# An antibody Fv against a Sulfitobacter histidine kinase

Target, a histidine kinase from Sulfitobacter (possibly a single domain): MNDSAKSLPTDDPRQKLLEAAKLVEDAAYDLASSHSSRLVSELIVIAAEMDRIAKAISLTERVQDEVTKI

Starting Fv, with heavy (HC) and light (LC) chains each numbered sequentially: VH: QVQLQESGPGLVAPSQSLSITCTVSGFSLSRYRLNWVRQPPGKGLEWLGMIQLDGSTSYNSALKSRLSISKDNSKSQVFLKMNSLHTDDTARYYCARTRLGGFDYWGQGTTVTVSS VL: DIVLTQSPASLSASVGETVTITCRASGNIDGFIAWYQQKQGKSPQLLVYYASRLSDGVPSRFSGSGSGTQYSLKINSLQPDDFGSYYCQHTFGKKTFGGGTKLEIK

The two are predicted to dock like this:
Amino acid sequence: MNDSAKSLPTDDPRQKLLEAAKLVEDAAYDLASSHSSRLVSELIVIAAEMDRIAKAISLTERVQDEVTKI
Amino acid sequence: QVQLQESGPGLVAPSQSLSITCTVSGFSLSRYRLNWVRQPPGKGLEWLGMIQLDGSTSYNSALKSRLSISKDNSKSQVFLKMNSLHTDDTARYYCARTRLGGFDYWGQGTTVTVSS
Amino acid sequence: DIVLTQSPASLSASVGETVTITCRASGNIDGFIAWYQQKQGKSPQLLVYYASRLSDGVPSRFSGSGSGTQYSLKINSLQPDDFGSYYCQHTFGKKTFGGGTKLEIK
Repeated sequence: MNDSAKSLPTDDPRQKLLEAAKLVEDAAYDLASSHSSRLVSELIVIAAEMDRIAKAISLTERVQDEVTKI
Repeated sequence: QVQLQESGPGLVAPSQSLSITCTVSGFSLSRYRLNWVRQPPGKGLEWLGMIQLDGSTSYNSALKSRLSISKDNSKSQVFLKMNSLHTDDTARYYCARTRLGGFDYWGQGTTVTVSS
Repeated sequence: DIVLTQSPASLSASVGETVTITCRASGNIDGFIAWYQQKQGKSPQLLVYYASRLSDGVPSRFSGSGSGTQYSLKINSLQPDDFGSYYCQHTFGKKTFGGGTKLEIK
């Protein structure tokens, strides 16, 4: 695995955004046991947007039938 | 490549216990939450429970007293146990991964028949 | 726990038509709803999460909408490959599924 032999300070902005999205999603799940669905939903929206942007940053051509932004 | 595969006993007698294993590959159980879902023949989907990253669980309220979900991150396995089986527990049992609230990957499912 | 009332239970439509499946929740779910397609003999596949966001690889002719207690899945320009069953799911806290909609293509 690339980068597996060393600490992963990745310069890849796609990987940074994917990891940030995962951290926000995890926070949302941790808060869901004790906080309102409205607060948690705002975090899910943020995580989903980070994920979408990360997937739009690609070194290969990735074309979906349609990319819909909400 | 993300994959999930369920393995269970096939046929089980009433009053016995059901044990099913979900084996995953292409991702880590330390980073993704897993769910169990069942589907009786010709019927809809029923959520059974979820296991969190830290191993804590939540269950379907109607089935909670009979269910136990656990995992072994090092073996990439999640386990479902259901006690005190009835014929109504006959179903196809799936495991599924959570991503942003949706279940983005599912196993093929394993059929369990509860019959005398 | 949230109860989802999904309608219709079955639906027939022709290729090229637009269909809408609805899901009503017993209380406000704040967009925590997903939609799945299940073809006969296969596992469910995620179409939409968080009410309106398309899962990777899902054609844009699928769309989800709604807020509060009322949600919909819309399929524009129906294709032969779209027949099967569709399920909505409440995704916050304890999960629940709607009863399903069987879509038949004429």

All structures and binding outcomes here were predicted by computation, and none was measured.

## CDR-H1 and the edge of CDR-L2

The first step was HC R33N. The arginine formed a salt bridge with target D26 and lay against Y29, close to the like-charged K22. The mutant underperformed the starting design by a wide margin in silico. It could not be placed reliably on the target, probably because a short, neutral asparagine cannot replace the salt bridge.

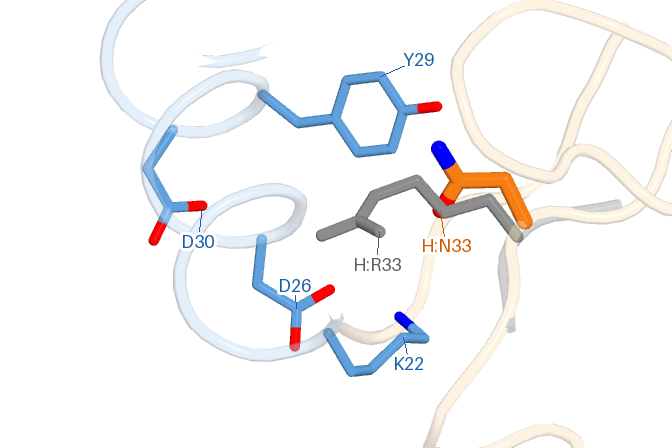
HC R33N near target K22, D26, Y29 and D30, with the old side chain gray, the new one orange and target residues blue. Dashes in these pictures mark polar contacts in a single prediction; a bond that most other predictions lack is treated as absent in the text.

HC R33Y exchanged the same D26-pairing arginine for an aromatic ring. Predicted binding was weaker. No dependable complex emerged, suggesting that bulk does not make up for the lost charge.

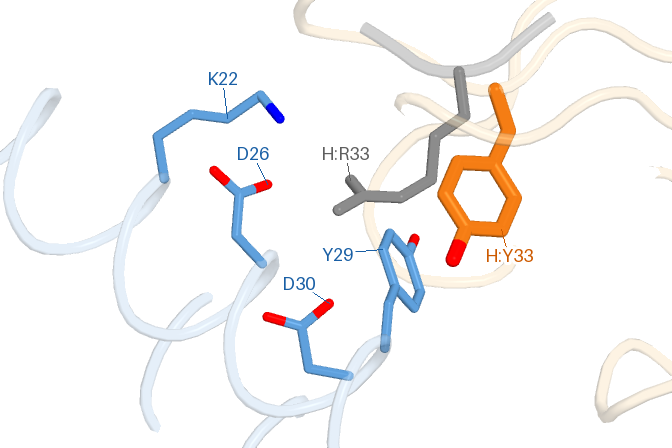
HC R33Y with target K22, D26, Y29 and D30.

HC S30T added a methyl group to a serine that had no stable contact with the target. The design performed about the same in silico and was not kept. The threonine also stayed off the target, and a new hydrogen bond from LC D30 to the backbone of target R38 brought no evident benefit.

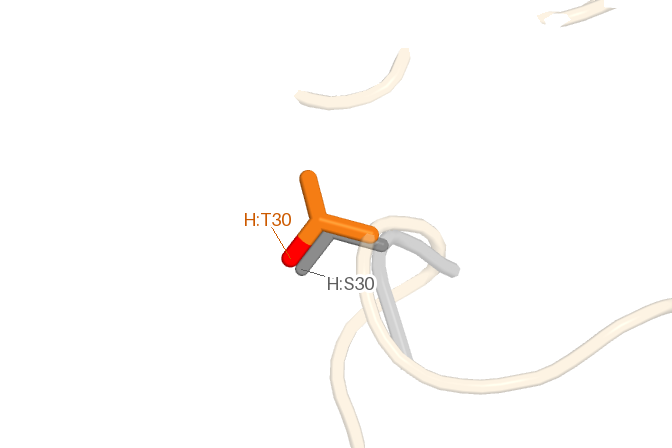
HC S30T, with no target residue near enough to draw.

LC S52N replaced another serine without a lasting target contact. Predicted binding was essentially unchanged. The asparagine found no partner either, which likely explains the indifference.

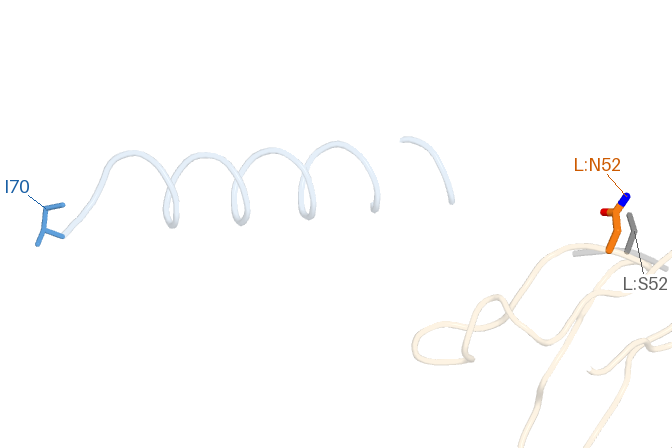
LC S52N with target I70.

HC R33K kept the positive charge of the arginine that met target D26 and Y29. This design was predicted to bind far more weakly, and its placement was uncertain. With asparagine, tyrosine and lysine all falling short, the site seems to need arginine's flat guanidinium group, which can donate hydrogen bonds to a carboxylate while lying against a ring.

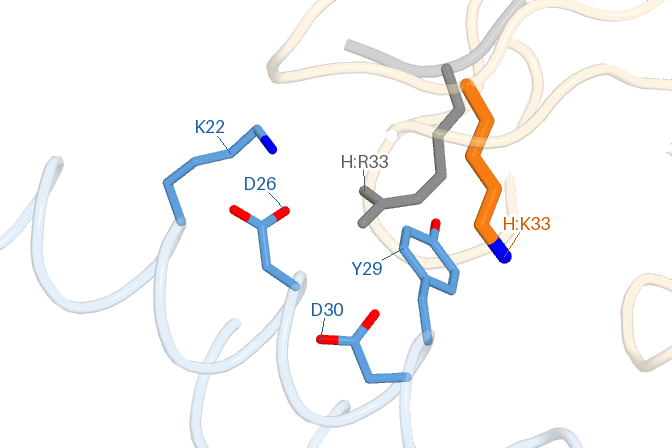
HC R33K with target K22, D26, Y29 and D30.

## CDR-L3, CDR-H3 and the region around CDR-L2

LC F92I altered a CDR-L3 phenylalanine that rested on target A32, S37 and V40. It underperformed in silico against the best design so far, still the starting Fv. The isoleucine only grazed V40, and elsewhere LC D56 stopped pressing against target K55. A side chain that branches close to the backbone may reach this patch poorly.

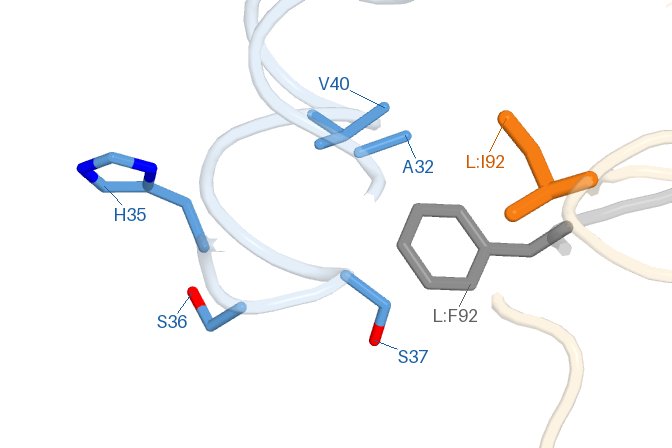
LC F92I with target A32, H35, S36, S37 and V40.

Next came HC L100R in CDR-H3. The leucine nestled against target E25, A47, A48 and D51, and its backbone hydrogen-bonded to E25. Predicted binding fell sharply. No convincing bound arrangement was found. Despite the nearby acids, the space beside the alanines probably suits a compact hydrophobic group, and neighboring HC R99 already paired with both E25 and D51.

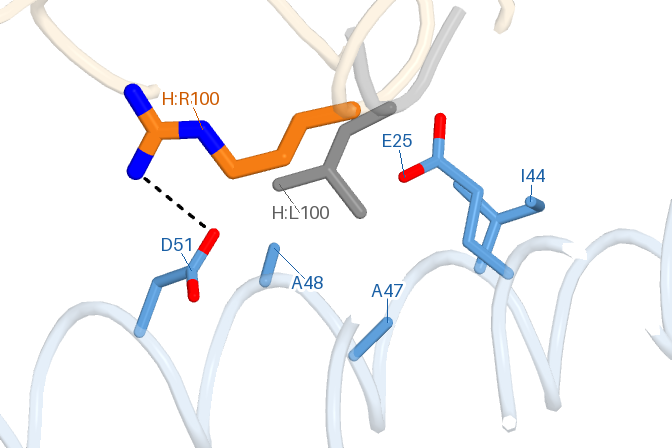
HC L100R with target E25, I44, A47, A48 and D51.

LC F92L tried leucine in place of the ring that covered target A32, S37 and V40. In silico it matched the best design so far, without replacing it. The leucine lost A32 but held S37 and V40. Because leucine and isoleucine are isomers, their different results point to shape, with leucine branching farther out, as phenylalanine does.

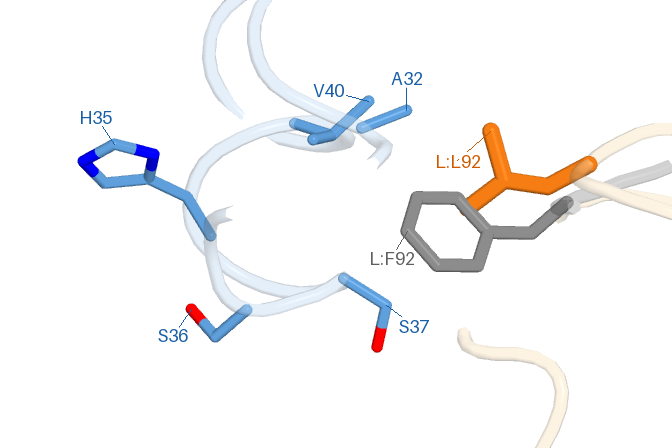
LC F92L with target A32, H35, S36, S37 and V40.

LC S52V put a hydrophobic group in place of the noncontacting CDR-L2 serine. The prediction hardly moved. The valine stayed clear of the target, and LC D56 lost its packing against target K55 at no apparent cost.

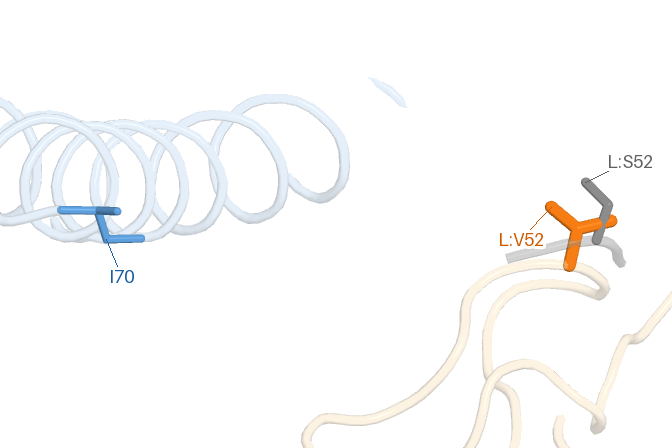
LC S52V with target I70.

LC Y49Q changed a framework tyrosine that only brushed target A48. Modelled binding stayed level, and the mutation was set aside. The glutamine made no persistent contact, so the ring had probably contributed little. HC R33 gained a salt bridge to target D30 and LC Y50 a hydrogen bond to target S41, showing that extra contacts need not improve a design.

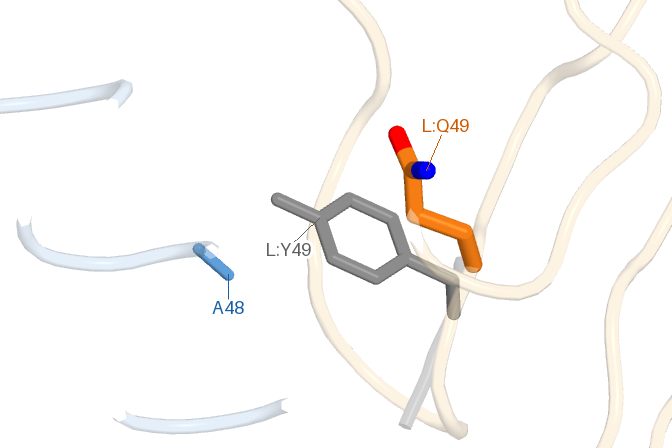
LC Y49Q with target A48.

LC F92H placed a smaller, more polar ring where phenylalanine met target A32, S37 and V40. The mutant was predicted to bind more weakly. Its position on the target was unresolved, and since leucine had been tolerated, hydrophobicity seems to matter more here than aromaticity.

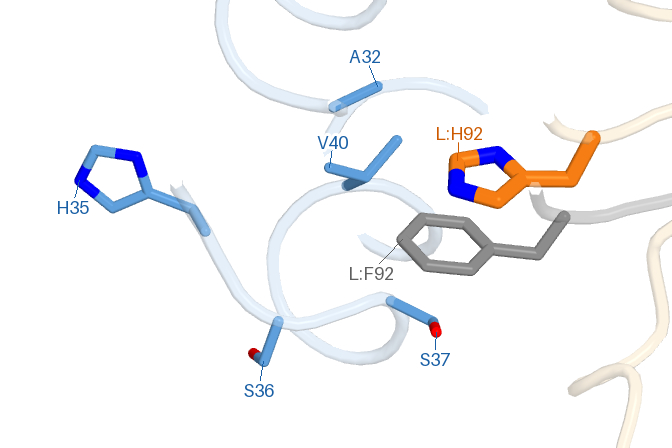
LC F92H with target A32, H35, S36, S37 and V40.

## Contacts along the target's helices

HC Y32V shortened a CDR-H1 tyrosine that leaned on target K22. This variant underperformed in silico. It gave no trustworthy complex, perhaps because valine lacks the reach and broad face to cover the lysine's hydrocarbon stem.

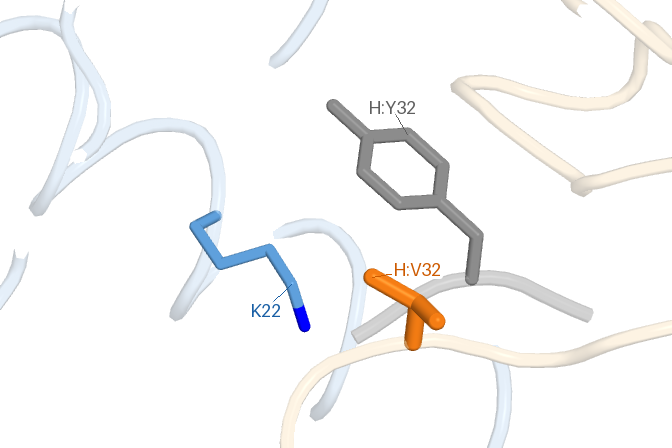
HC Y32V with target K22.

HC L100A trimmed the leucine lodged among target E25, A47, A48 and D51 to a methyl group. Much weaker binding was predicted, with no well-defined docking. Alanine can still make a backbone hydrogen bond, so the loss implicates the side chain. Together with the arginine result, this suggests a space that needs nonpolar filling of about leucine's size.

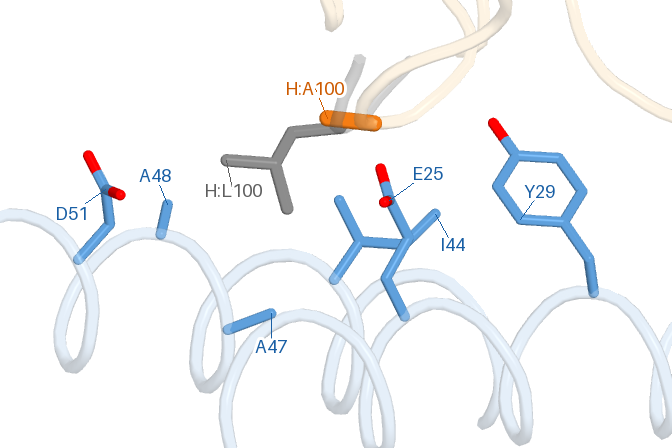
HC L100A with target E25, Y29, I44, A47, A48 and D51.

LC D30F replaced a CDR-L1 aspartate that touched target S37 and hydrogen-bonded to it. The design was predicted to bind more weakly and could not be positioned with confidence. Phenylalanine cannot keep that bond, and it also removes a negative charge near target R38; either loss could have mattered.

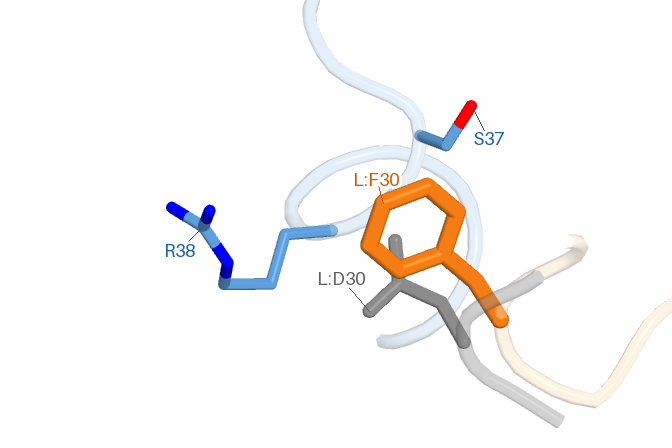
LC D30F with target S37 and R38.

LC F92Q substituted a flexible amide for the ring lying over target A32, S37 and V40. It underperformed the best design so far in silico. As with histidine, no reliable complex was obtained, consistent with a patch that prefers a well-fitting nonpolar group.

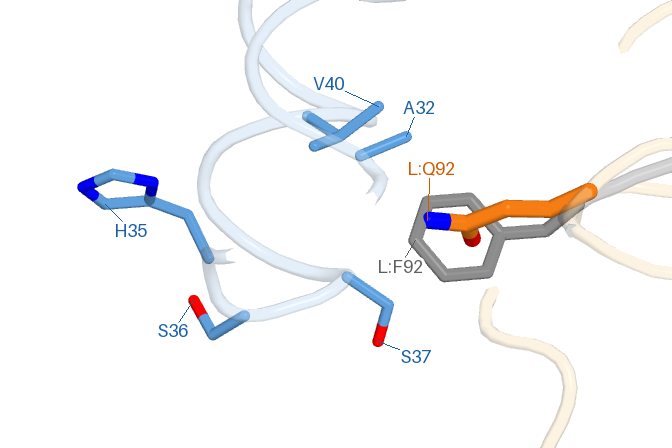
LC F92Q with target A32, H35, S36, S37 and V40.

## CDR-L2 and the CDR-H3 loop

LC R53Y changed a CDR-L2 arginine that lay on target A48 and formed a salt bridge with E49. The mutant outperformed the starting Fv in silico and became the best design so far. The tyrosine sat against both A48 and E49 and hydrogen-bonded to E49. Broader packing with a retained polar link may have been worth more than the salt bridge, since exposed charge pairs compete with water.

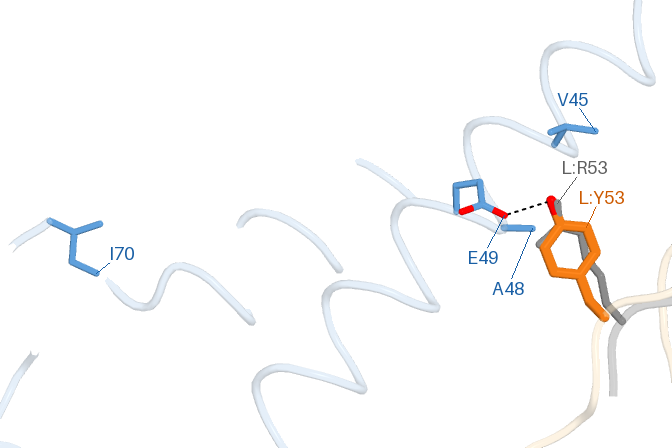
LC R53Y with target V45, A48, E49 and I70.

On that background, HC T98D replaced a threonine that touched target Y29. The design was predicted to bind more tightly, and this mutation was also carried forward. The aspartate kept the contact and added a hydrogen bond to Y29, while HC R33 now also pressed against target D26. A carboxylate is a good acceptor for a tyrosine hydroxyl, which plausibly accounts for the gain.

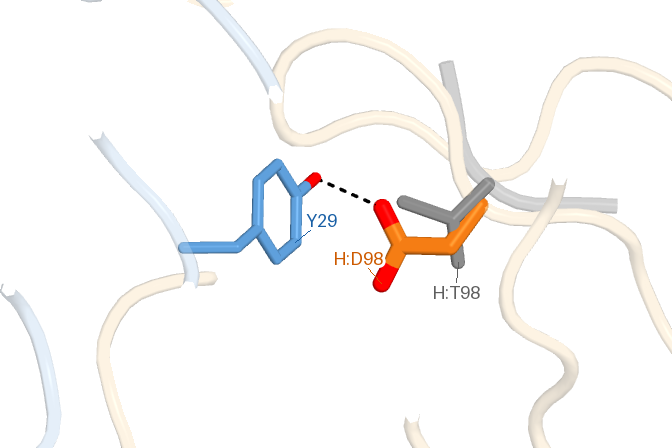
HC T98D with target Y29.

With both mutations in place, HC G101F gave a side chain to a glycine whose backbone hydrogen-bonded to target Y29. It outperformed the best design so far in silico and was retained. The backbone bond survived, the ring settled among target A28, Y29, A32, V40 and I44, and HC M50 came into contact with Y29. The phenylalanine probably filled a hydrophobic hollow that glycine had left empty.

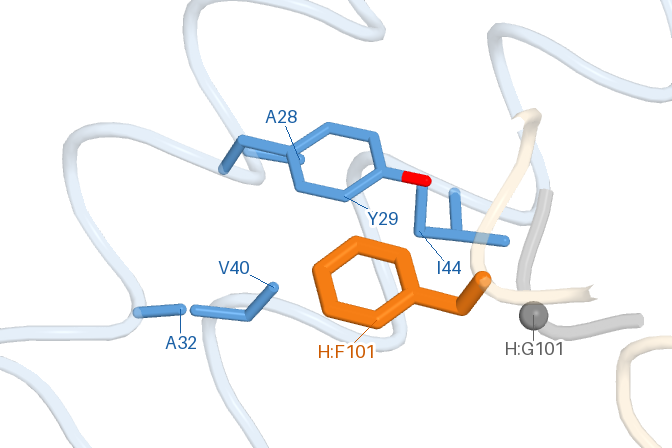
HC G101F with target A28, Y29, A32, V40 and I44.

## The whole interface

The best design overall combined LC R53Y, HC T98D and HC G101F. It was predicted to bind far more tightly than the starting Fv, with a confidently modelled interface.

Its sequence: VH: QVQLQESGPGLVAPSQSLSITCTVSGFSLSRYRLNWVRQPPGKGLEWLGMIQLDGSTSYNSALKSRLSISKDNSKSQVFLKMNSLHTDDTARYYCARDRLFGFDYWGQGTTVTVSS VL: DIVLTQSPASLSASVGETVTITCRASGNIDGFIAWYQQKQGKSPQLLVYYASYLSDGVPSRFSGSGSGTQYSLKINSLQPDDFGSYYCQHTFGKKTFGGGTKLEIK

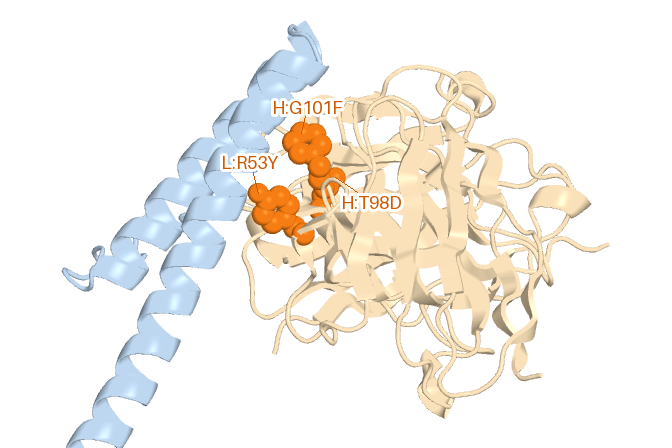
The final complex, with the target pale blue, the binder pale orange and side chains that differ from the start as orange spheres.

The predictions favor a binder that surrounds target Y29 and fills the nonpolar surface beside it. That means phenylalanine at HC 101 against target A28, A32, V40 and I44, leucine at HC 100 beside A47, and aspartate at HC 98 to hydrogen-bond with Y29. They also favor phenylalanine or leucine at LC 92 over target S37 and V40. LC F32 and Y50 covered the target helix from S37 to V45, though neither was varied.

Around this core, the predictions favor arginine at HC 33 for target D26 and D30, tyrosine at HC 32 for K22, aspartate at LC 30 for S37, and tyrosine at LC 53 for A48 and E49. Further salt bridges, untested by mutation, joined HC R31 to target E19, HC R99 to E25 and D51, and LC D56 to K55.

The changes to avoid, on these predictions, are replacing HC R33 even with lysine, shrinking or charging HC L100, putting isoleucine or polar residues at LC 92, shortening HC Y32 to valine, and putting phenylalanine at LC 30. The substitutions tried at HC 30, LC 49 and LC 52, which had little or no target contact, made no appreciable difference.